# Designing a minibinder against a PhzA/PhzB family protein

The target is a PhzA/PhzB family protein from Microbacterium sp.

Target sequence: MSSVDSEADRERERNRATVRRFFELPICDERRALYAEDGVKEMATHGMRWTGQEALRRGDEYNLQFDSGWHHKEPTIWATEDPKVFWVEVDGEGARSFGGCDPLPVGGPYVFRITLDNGKIKLLREWSVKPTPPQ

Starting binder: MSEKTREKIKEILEALDELEKTKDTDEEYKERAFLQFTPHMNELVKLAKEDSPELTKEVVSAYVYLYQFDIDSFKEVLEDILK

Here is the predicted structure of the unmutated complex.
């Protein structure tokens, strides 16, 4: 009834705040802690998946070695009828460094579908435009 | 291209062929390739920088594919460099 609708709305707003926090944070322990213990990051464009906190930590460590000022710009977050499910559009911007070469400017649009459970990210599916190698 | 750079590329390709023989899943293969070859690609970039800017661009292109877990393109670019 009304109290059930209010609880779903409160859950949706708590989950929205978690999703926004994820895009505000750089790669770090706090951001990874937003995932459930068995949370999954699926890089759908690349056909790669990180399952569970240990795998997510490895993925973060791999990305940090190439990081040269990469960040997400301001996300657009769409809630759905399910208070646990969100869609996000956001541009990535910055650069990445490969083998000590001058940083390559990389950017482009990302789409995410994020599903939460008990206030933690259970599944984050990422679609991106593959960056073009240098010419 | 120097002989050192050529030999390093061949070493990477041979090791990649061996890795392909031992994998259970595509995701395992991608992660193992990334782990195994990132240090080698750091060395290869150093070698390529001593050779020429053009070779460096090609090597970094392969490295970007490895970073994207696109192992097929990673292999293909390295093979094309040897041509």
């Amino acid at each position: 009834m009304s109290s059930v609708d209010s609880e779903a709305d409160r859950e949706r707003e708590r989950n929205r705040a978690t999703v926004r926090r994820f895009f505000e944070l750089p790669i770090c322990d706090e951001r990874r802690a937003l995932y459930a213990e068995d949370g999954v990051k699926e890089m759908a464009t690349h056909g790669m998946r990180w399952t569970g906190q240990e795998a997510l930590r490895r993925g973060d460590e791999y990305n940090l070695q190439f990081d040269s000022g990469w960040h997400h710009k301001e996300p657009t977050i769409w809630a759905t009828e399910d208070p646990k499910v969100f869609w996000v559009e956001v541009d990535g911007e910055g650069a990445r460094s490969f083998g000590g070469c001058d940083p390559l400017p990389v950017g482009g649009p990302y789409v995410f579908r994020i599903t939460l459970d008990n206030g933690k990210i259970k599944l984050l599916r990422e679609w991106s435009v593959k960056p073009t190698p240098p010419q | 291209m120097s002989e050192k750079t050529r030999e390093k590329i061949k070493e990477i390709l041979e090791a990649l062929d061996e890795l392909e023989k031992t994998k259970d899943t595509d995701e395992e293969y991608k992660e193992r390739a990334f782990l195994q070859f990132t240090p080698h690609m750091n060395e290869l970039v150093k070698l390529a920088k001593e050779d020429s800017p053009e070779l460096t661009k090609e090597v970094v292109s392969a490295y970007v594919y490895l970073y994207q877990f696109d192992i097929d393109s990673f292999k293909e670019v390295l093979e094309d460099i040897l041509k």

Nothing here has been measured at the bench: all structures and all effects on binding are computed predictions.

## Binder helices 2 and 3 around the target's His46 and Tyr62

The first design changes binder glutamate 31 to leucine and phenylalanine 69 to methionine, and its predicted binding is much weaker than the start's. Glu31, in helix 2, originally forms a salt bridge with target Arg58 and rests against Trp50, while Phe69, in a loop, nestles among target Met43, Met48 and Trp50. The mutant cannot be placed reliably on the target. Losing the charge pair, the aromatic ring or both could be responsible.

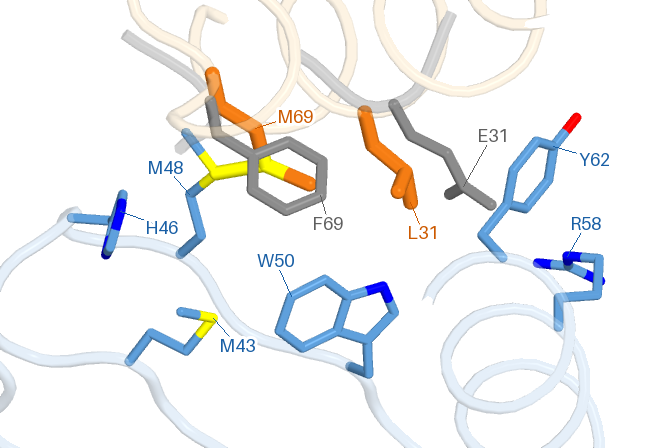
Binder glutamate 31 to leucine and phenylalanine 69 to methionine, with old side chains gray, new ones orange and target residues, including Met48, Trp50 and Arg58, blue. In every panel, a dashed line is a polar contact in that particular model; the text follows the consensus of the predictions, so the two can differ.

With the starting binder still the current lead, mutating leucine 35 to aspartate is predicted to be harmless. Hydrophobic contact with target Tyr62 becomes a hydrogen bond, plausibly an even trade because tyrosine offers both a ring and a hydroxyl. Elsewhere, binder Lys57 loses its hydrogen bond to the target's Gln135 backbone. Mutations that only tie are not kept.

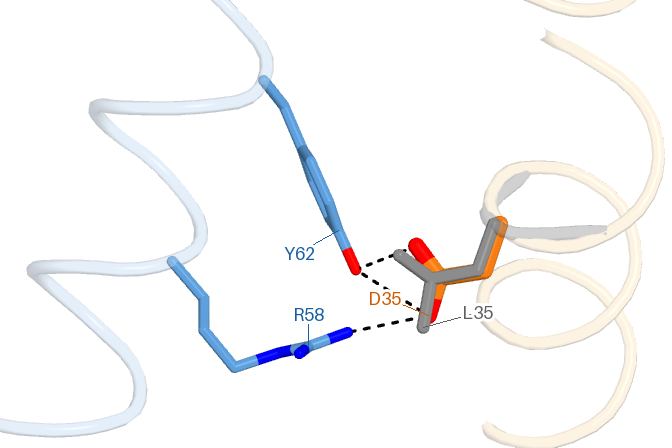
Binder leucine 35 to aspartate, beside target Arg58 and Tyr62.

Changing tyrosine 63 to isoleucine and glutamine 68 to methionine puts the binder far behind in the prediction. In the current lead, Tyr63 lies against target Phe66 and Phe98. Binder Gln68 touches target His46, Lys130 and Pro131, hydrogen bonding to His46 and the Pro131 backbone. No dependable complex emerges for the mutant. Isoleucine may cover the two target rings poorly, though its effect is not isolated.

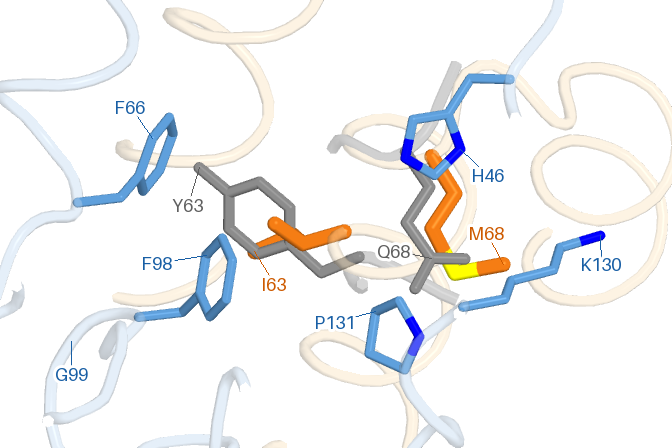
Binder tyrosine 63 to isoleucine and glutamine 68 to methionine, with target His46, Phe66, Phe98 and Pro131.

On its own, binder glutamine 68 to threonine leaves predicted binding about the same. Thr68 keeps the backbone hydrogen bond to target His46 and still contacts His46 and Pro131, but gives up Lys130 and the bond to the Pro131 backbone. Those interactions look dispensable, perhaps helped by binder Val64 now reaching target Pro131.

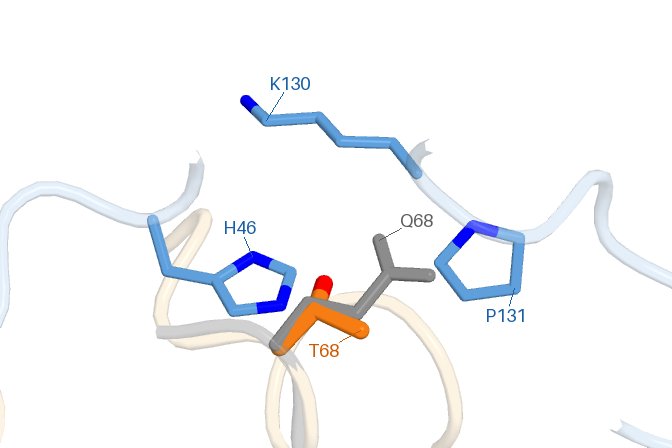
Binder glutamine 68 to threonine, near target His46, Lys130 and Pro131.

Binder glutamate 31 to glutamine, paired with phenylalanine 69 to lysine, is predicted to be very harmful. The binding arrangement becomes uncertain. Glutamine has glutamate's shape without the charge that complements target Arg58, and lysine brings a charge to the greasy patch around target Met48 and Trp50. Either mismatch could explain the result.

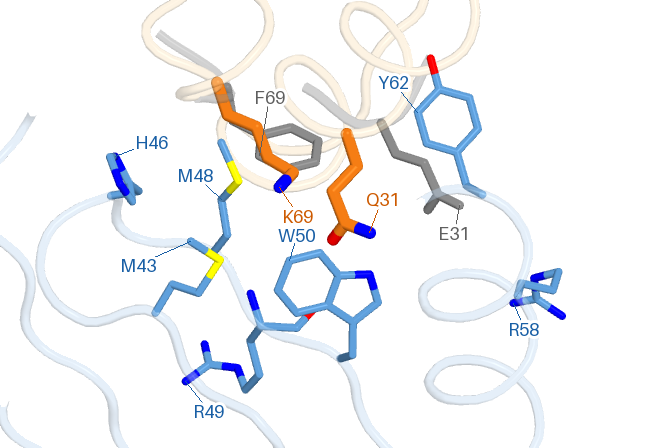
Binder glutamate 31 to glutamine and phenylalanine 69 to lysine, with target Met43, Met48, Trp50 and Arg58.

## The target's C-terminal tail and its Arg96 to Cys101 stretch

Predicted binding is much weaker when the binder's helix 3 carries lysine 57 to leucine. Lys57 lies along the target's last residue, Gln135, and hydrogen bonds to its backbone, which a leucine side chain cannot do. Yet the Asp35 design loses that bond at no cost, so it does not by itself explain why this mutant fails to dock convincingly.

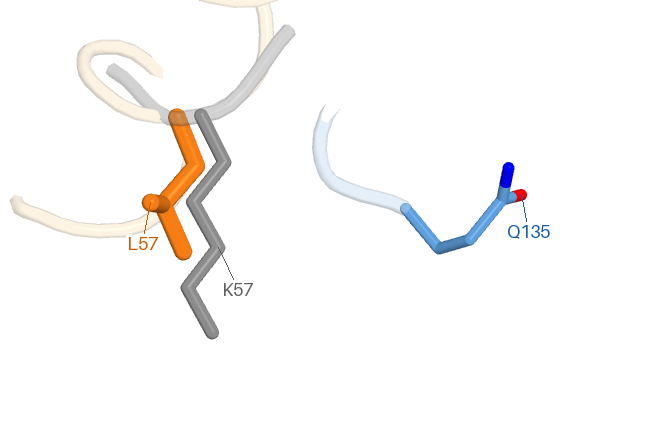
Binder lysine 57 to leucine, next to target Gln135.

Binder serine 61 to alanine comes out level with the current lead. Serine's hydrogen bond to the target's Pro134 backbone disappears, and alanine only grazes Pro133 and Pro134. The bond seems to add little, as often happens when water can satisfy the same groups.

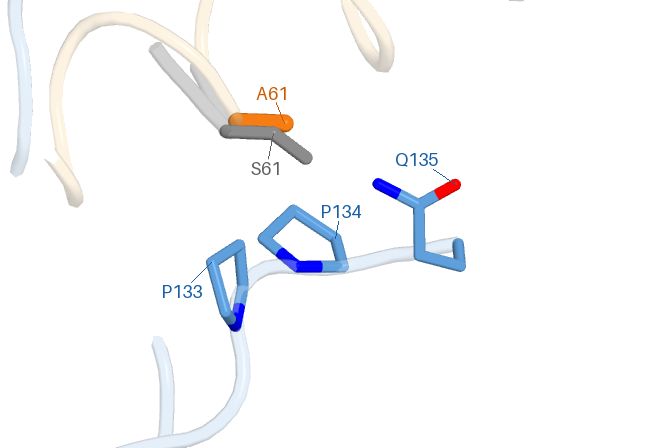
Binder serine 61 to alanine, alongside target Pro133, Pro134 and Gln135.

A design combining tyrosine 67 to glycine with phenylalanine 69 to leucine falls far behind in the prediction. Binder Tyr67 normally contacts target Phe66, Arg96 and Phe98 and hydrogen bonds to Arg96. Glycine removes that side chain and tends to destabilize helices, while leucine offers no ring to target Trp50. With no trustworthy structure, the two effects cannot be separated.

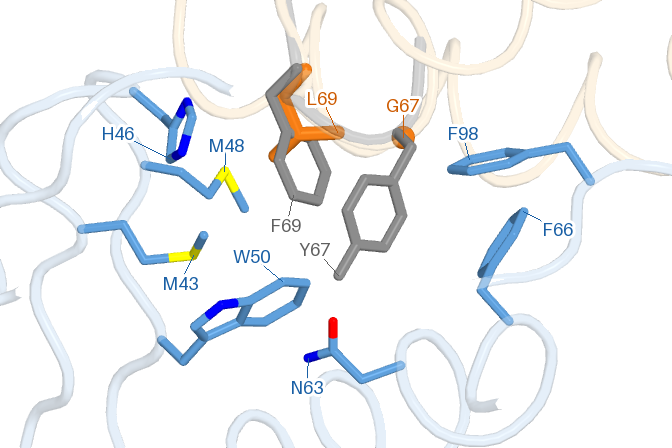
Binder tyrosine 67 to glycine and phenylalanine 69 to leucine, overlaid on the earlier design's pose, with target Met48, Trp50, Phe66 and Phe98.

The single binder mutation lysine 49 to tryptophan is predicted to do great harm. Lys49, in helix 2, only brushes target Gly100 and Cys101, yet the mutant has no well-defined placement. A bulky indole might crowd this loop, but the contacts do not settle the cause.

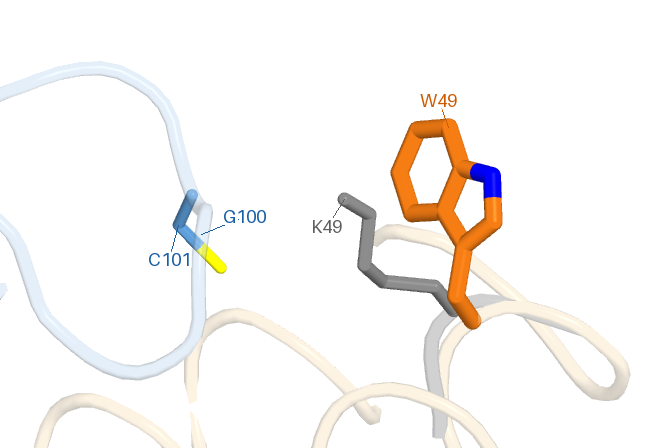
Binder lysine 49 to tryptophan, superimposed on the earlier design's pose, by target Gly100 and Cys101.

Mutating binder asparagine 42 to leucine also weakens predicted binding sharply. Asn42 makes just a glancing contact with target Gly99, and the leucine version yields no reliable complex. So little contact does not account for so large a loss.

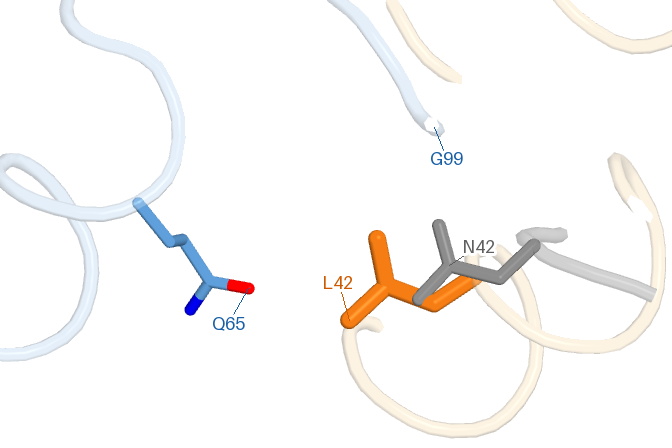
Binder asparagine 42 to leucine, near target Gln65 and Gly99.

With lysine 49 to methionine and tyrosine 67 to phenylalanine, the binder comes out far behind in the prediction. Its position on the target is unresolved. Phenylalanine keeps the ring but lacks a hydroxyl for target Arg96, while methionine removes a charge near target Gly100. Both hydrophobic replacements of Lys49 occur in poor designs, which casts suspicion on that position without proving the case.

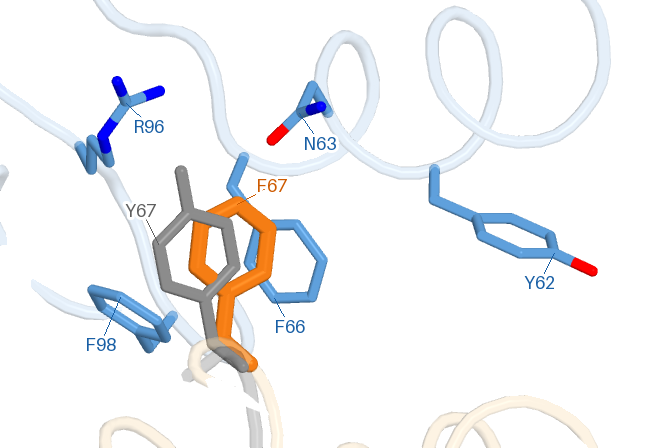
Binder tyrosine 67 to phenylalanine, placed on the earlier design's pose, with target Asn63, Phe66, Arg96 and Phe98.

## Binder helices 2 and 3, from the target's tail to Arg58

Binder serine 61 to glycine together with tyrosine 65 to methionine is predicted to be helpful, and this design becomes the current lead. Gly61 loses the hydrogen bond to target Pro134 and only skims the tail, while Met65 takes over tyrosine's contact with target Pro133. A flexible methionine with a smaller neighbor one turn away may accommodate the rigid prolines more easily. The contacts show no obvious gain, however, and neither mutation can take sole credit.

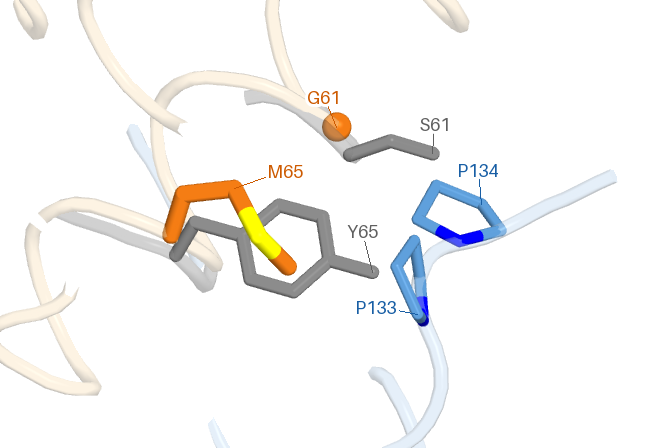
Binder serine 61 to glycine and tyrosine 65 to methionine, facing target Pro133 and Pro134.

On this new background, binder lysine 57 to glycine gives weaker predicted binding. Lys57 still leans on target Gln135 in the current lead, whereas glycine makes no lasting contact and may loosen the helix. Taken with the leucine result, this suggests a preference for a long, positively charged side chain here.

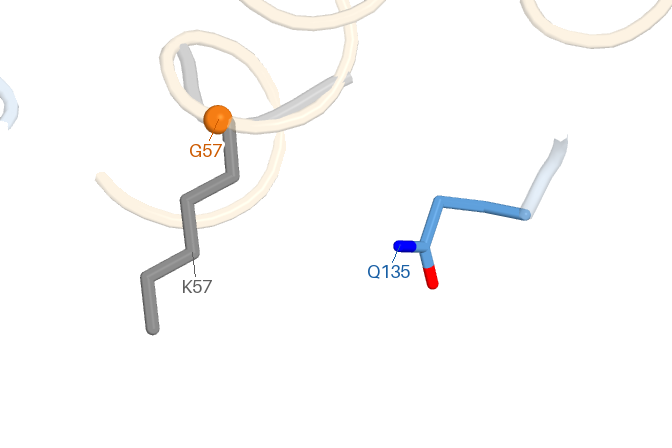
Binder lysine 57 to glycine, beside target Gln135.

Changing binder glutamate 31 to lysine and valine 45 to glutamine is predicted to be severely harmful. No credible binding mode remains. The charge reversal would set lysine against target Arg58, a likely repulsion, and glutamine replaces a compact side chain that sits against target Gly99. Both may contribute.

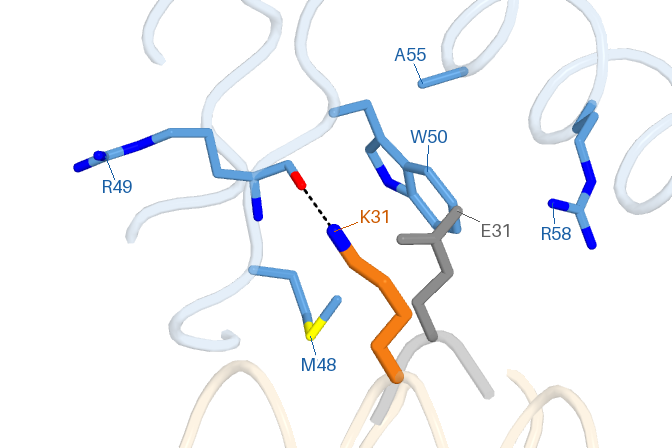
Binder glutamate 31 to lysine, with target Met48, Trp50 and Arg58.

Predicted binding likewise drops steeply for binder glutamate 31 to leucine plus tyrosine 63 to aspartate. The pair removes the salt bridge to target Arg58 and offers an acid to the hydrophobic target Phe66 and Phe98, and the modelled complex is unreliable. Every design lacking Glu31 fares badly, although each carries a second mutation.

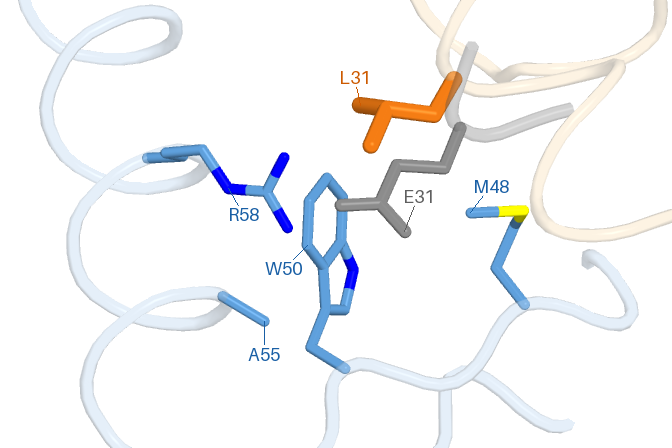
Binder glutamate 31 to leucine, near target Trp50, Ala55 and Arg58.

## The end of binder helix 3, by the target's His46 and Arg96

Binder glutamine 68 to tyrosine with aspartate 70 to glutamine comes out ahead in the prediction, and both mutations join the current lead. Tyr68 keeps contact with target His46 and Pro131 and exchanges a hydrogen bond to the Pro131 backbone for one to Arg96. Binder Asp70 has no stable partner, but Gln70 hydrogen bonds to the target's His46 backbone.

Other contacts shift too: binder Met65 spreads onto target Pro131 and Thr132, binder Glu27 reaches target Met48, and binder Val60 leaves target Pro134. The benefit could come from the broad ring, the longer neutral amide or this wider adjustment.

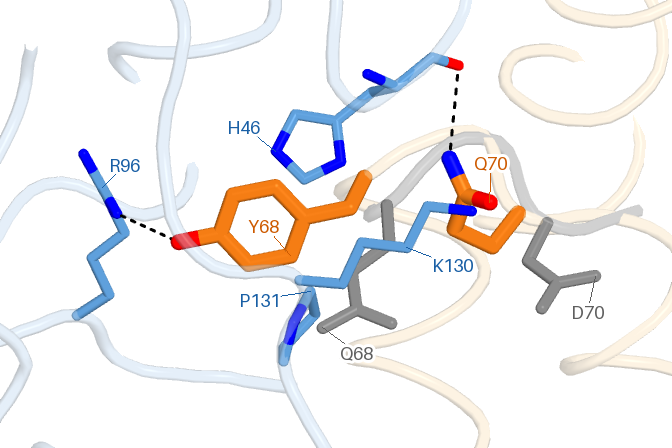
Binder glutamine 68 to tyrosine and aspartate 70 to glutamine, among target His46, Arg96, Lys130 and Pro131.

Binder valine 60 to leucine and tyrosine 67 to alanine are together predicted to be harmless, so the current lead stands. Ala67 still touches target Phe66 and Phe98 but loses the hydrogen bonds to target Asn63 and Arg96. Binder Leu60 keeps target Phe98 and adds Cys101. Either the large ring at 67 is unnecessary or leucine compensates for it.

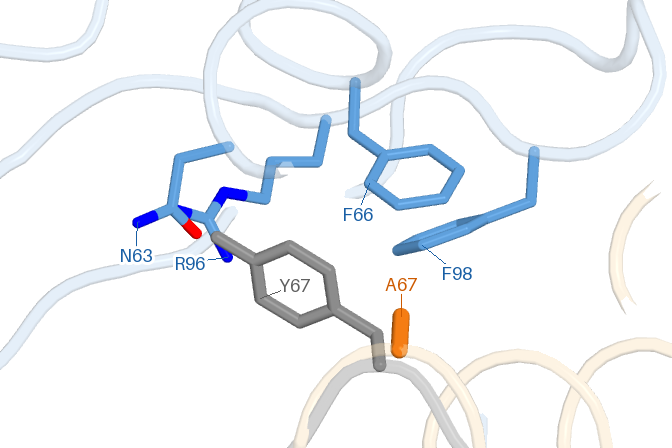
Binder tyrosine 67 to alanine, with target Asn63, Phe66, Arg96 and Phe98.

Predicted binding is stronger with binder tyrosine 67 to asparagine alone, making this the current lead. Asn67 retains contact with target Phe66 and Phe98 and a hydrogen bond to Arg96. The bond to target Asn63 goes, as does the one between binder Tyr68 and target Arg96, so added contacts do not explain the gain. A compact amide may simply fit more comfortably. This also suggests that the Gly67 and Phe67 designs suffer from their particular replacements or partner mutations, since tyrosine itself is not required.

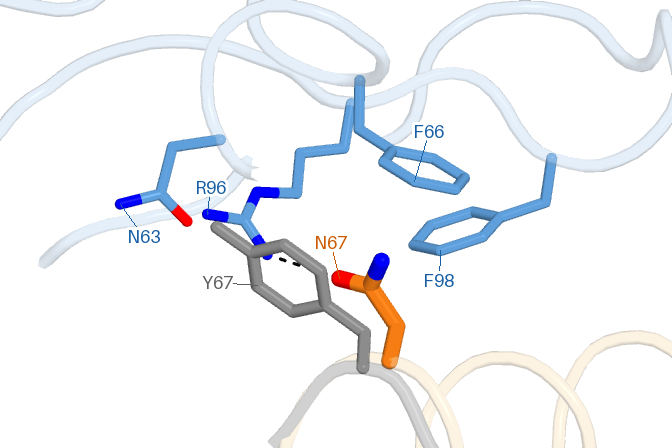
Binder tyrosine 67 to asparagine, with target Asn63, Phe66, Arg96 and Phe98.

Taking binder methionine 65 to tyrosine and tyrosine 68 to asparagine leaves the design behind in the prediction, and neither mutation is kept. Tyr65 gains a hydrogen bond to the target's Thr132 backbone and Asn68 still meets target His46, but both positions let go of Pro131. Binder Lys30 and Gln70 also lose their hydrogen bonds to the target's His46 backbone. Uncovering the proline and loosening those bonds probably outweigh the new interaction.

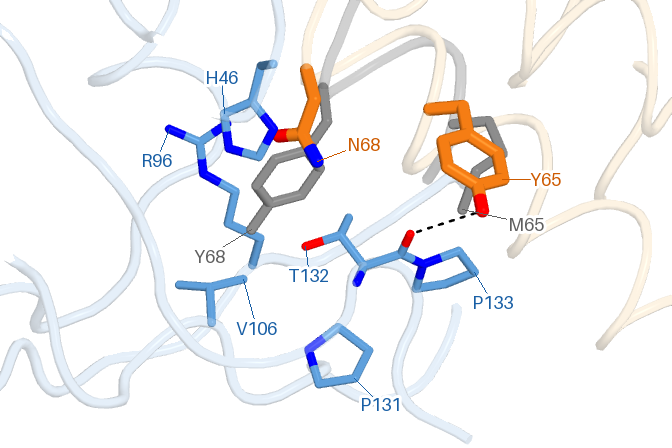
Binder methionine 65 to tyrosine and tyrosine 68 to asparagine, with target His46, Pro131, Thr132 and Pro133.

## The whole interface

The best design overall carries serine 61 to glycine, tyrosine 65 to methionine, tyrosine 67 to asparagine, glutamine 68 to tyrosine and aspartate 70 to glutamine. It comes out far ahead of the start in the prediction, with a confidently modelled interface.

Final binder: MSEKTREKIKEILEALDELEKTKDTDEEYKERAFLQFTPHMNELVKLAKEDSPELTKEVVGAYVMLNYFQIDSFKEVLEDILK

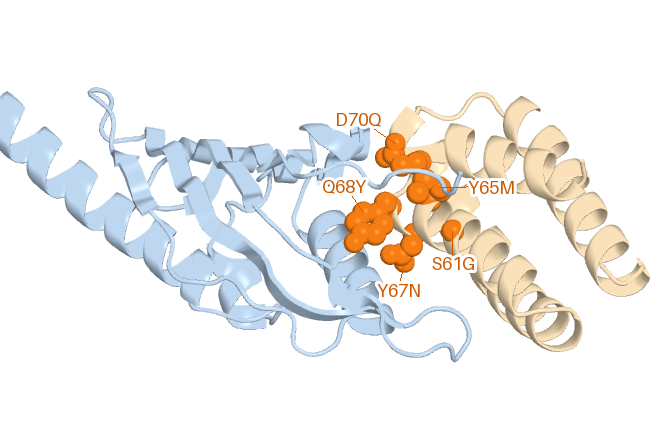
The final complex, with the target pale blue, the binder pale orange and side chains that differ from the start as orange spheres.

The predictions favor keeping an acid at binder position 31 for target Arg58, an aromatic ring at 63 for target Phe66 and Phe98, and phenylalanine at 69 for target Met48 and Trp50, though the evidence for all three comes from paired mutations. Binder Lys30, Phe34 and Val64 also line the interface but are never varied, and position 35 accepts either leucine or aspartate against target Tyr62.

Along helix 3 and the following loop, the favored combination is a tiny residue at 61, methionine at 65 and tyrosine at 68 to cover target Pro131, a short amide at 67 for target Arg96, and a longer amide at 70 for the target's His46 backbone.

The predictions argue against replacing binder Lys57, placing hydrophobic side chains at 42 or 49 despite their light contacts, or putting charges at 63 or 69. They also give little reason to chase individual hydrogen bonds, since several can be lost with no cost to predicted binding.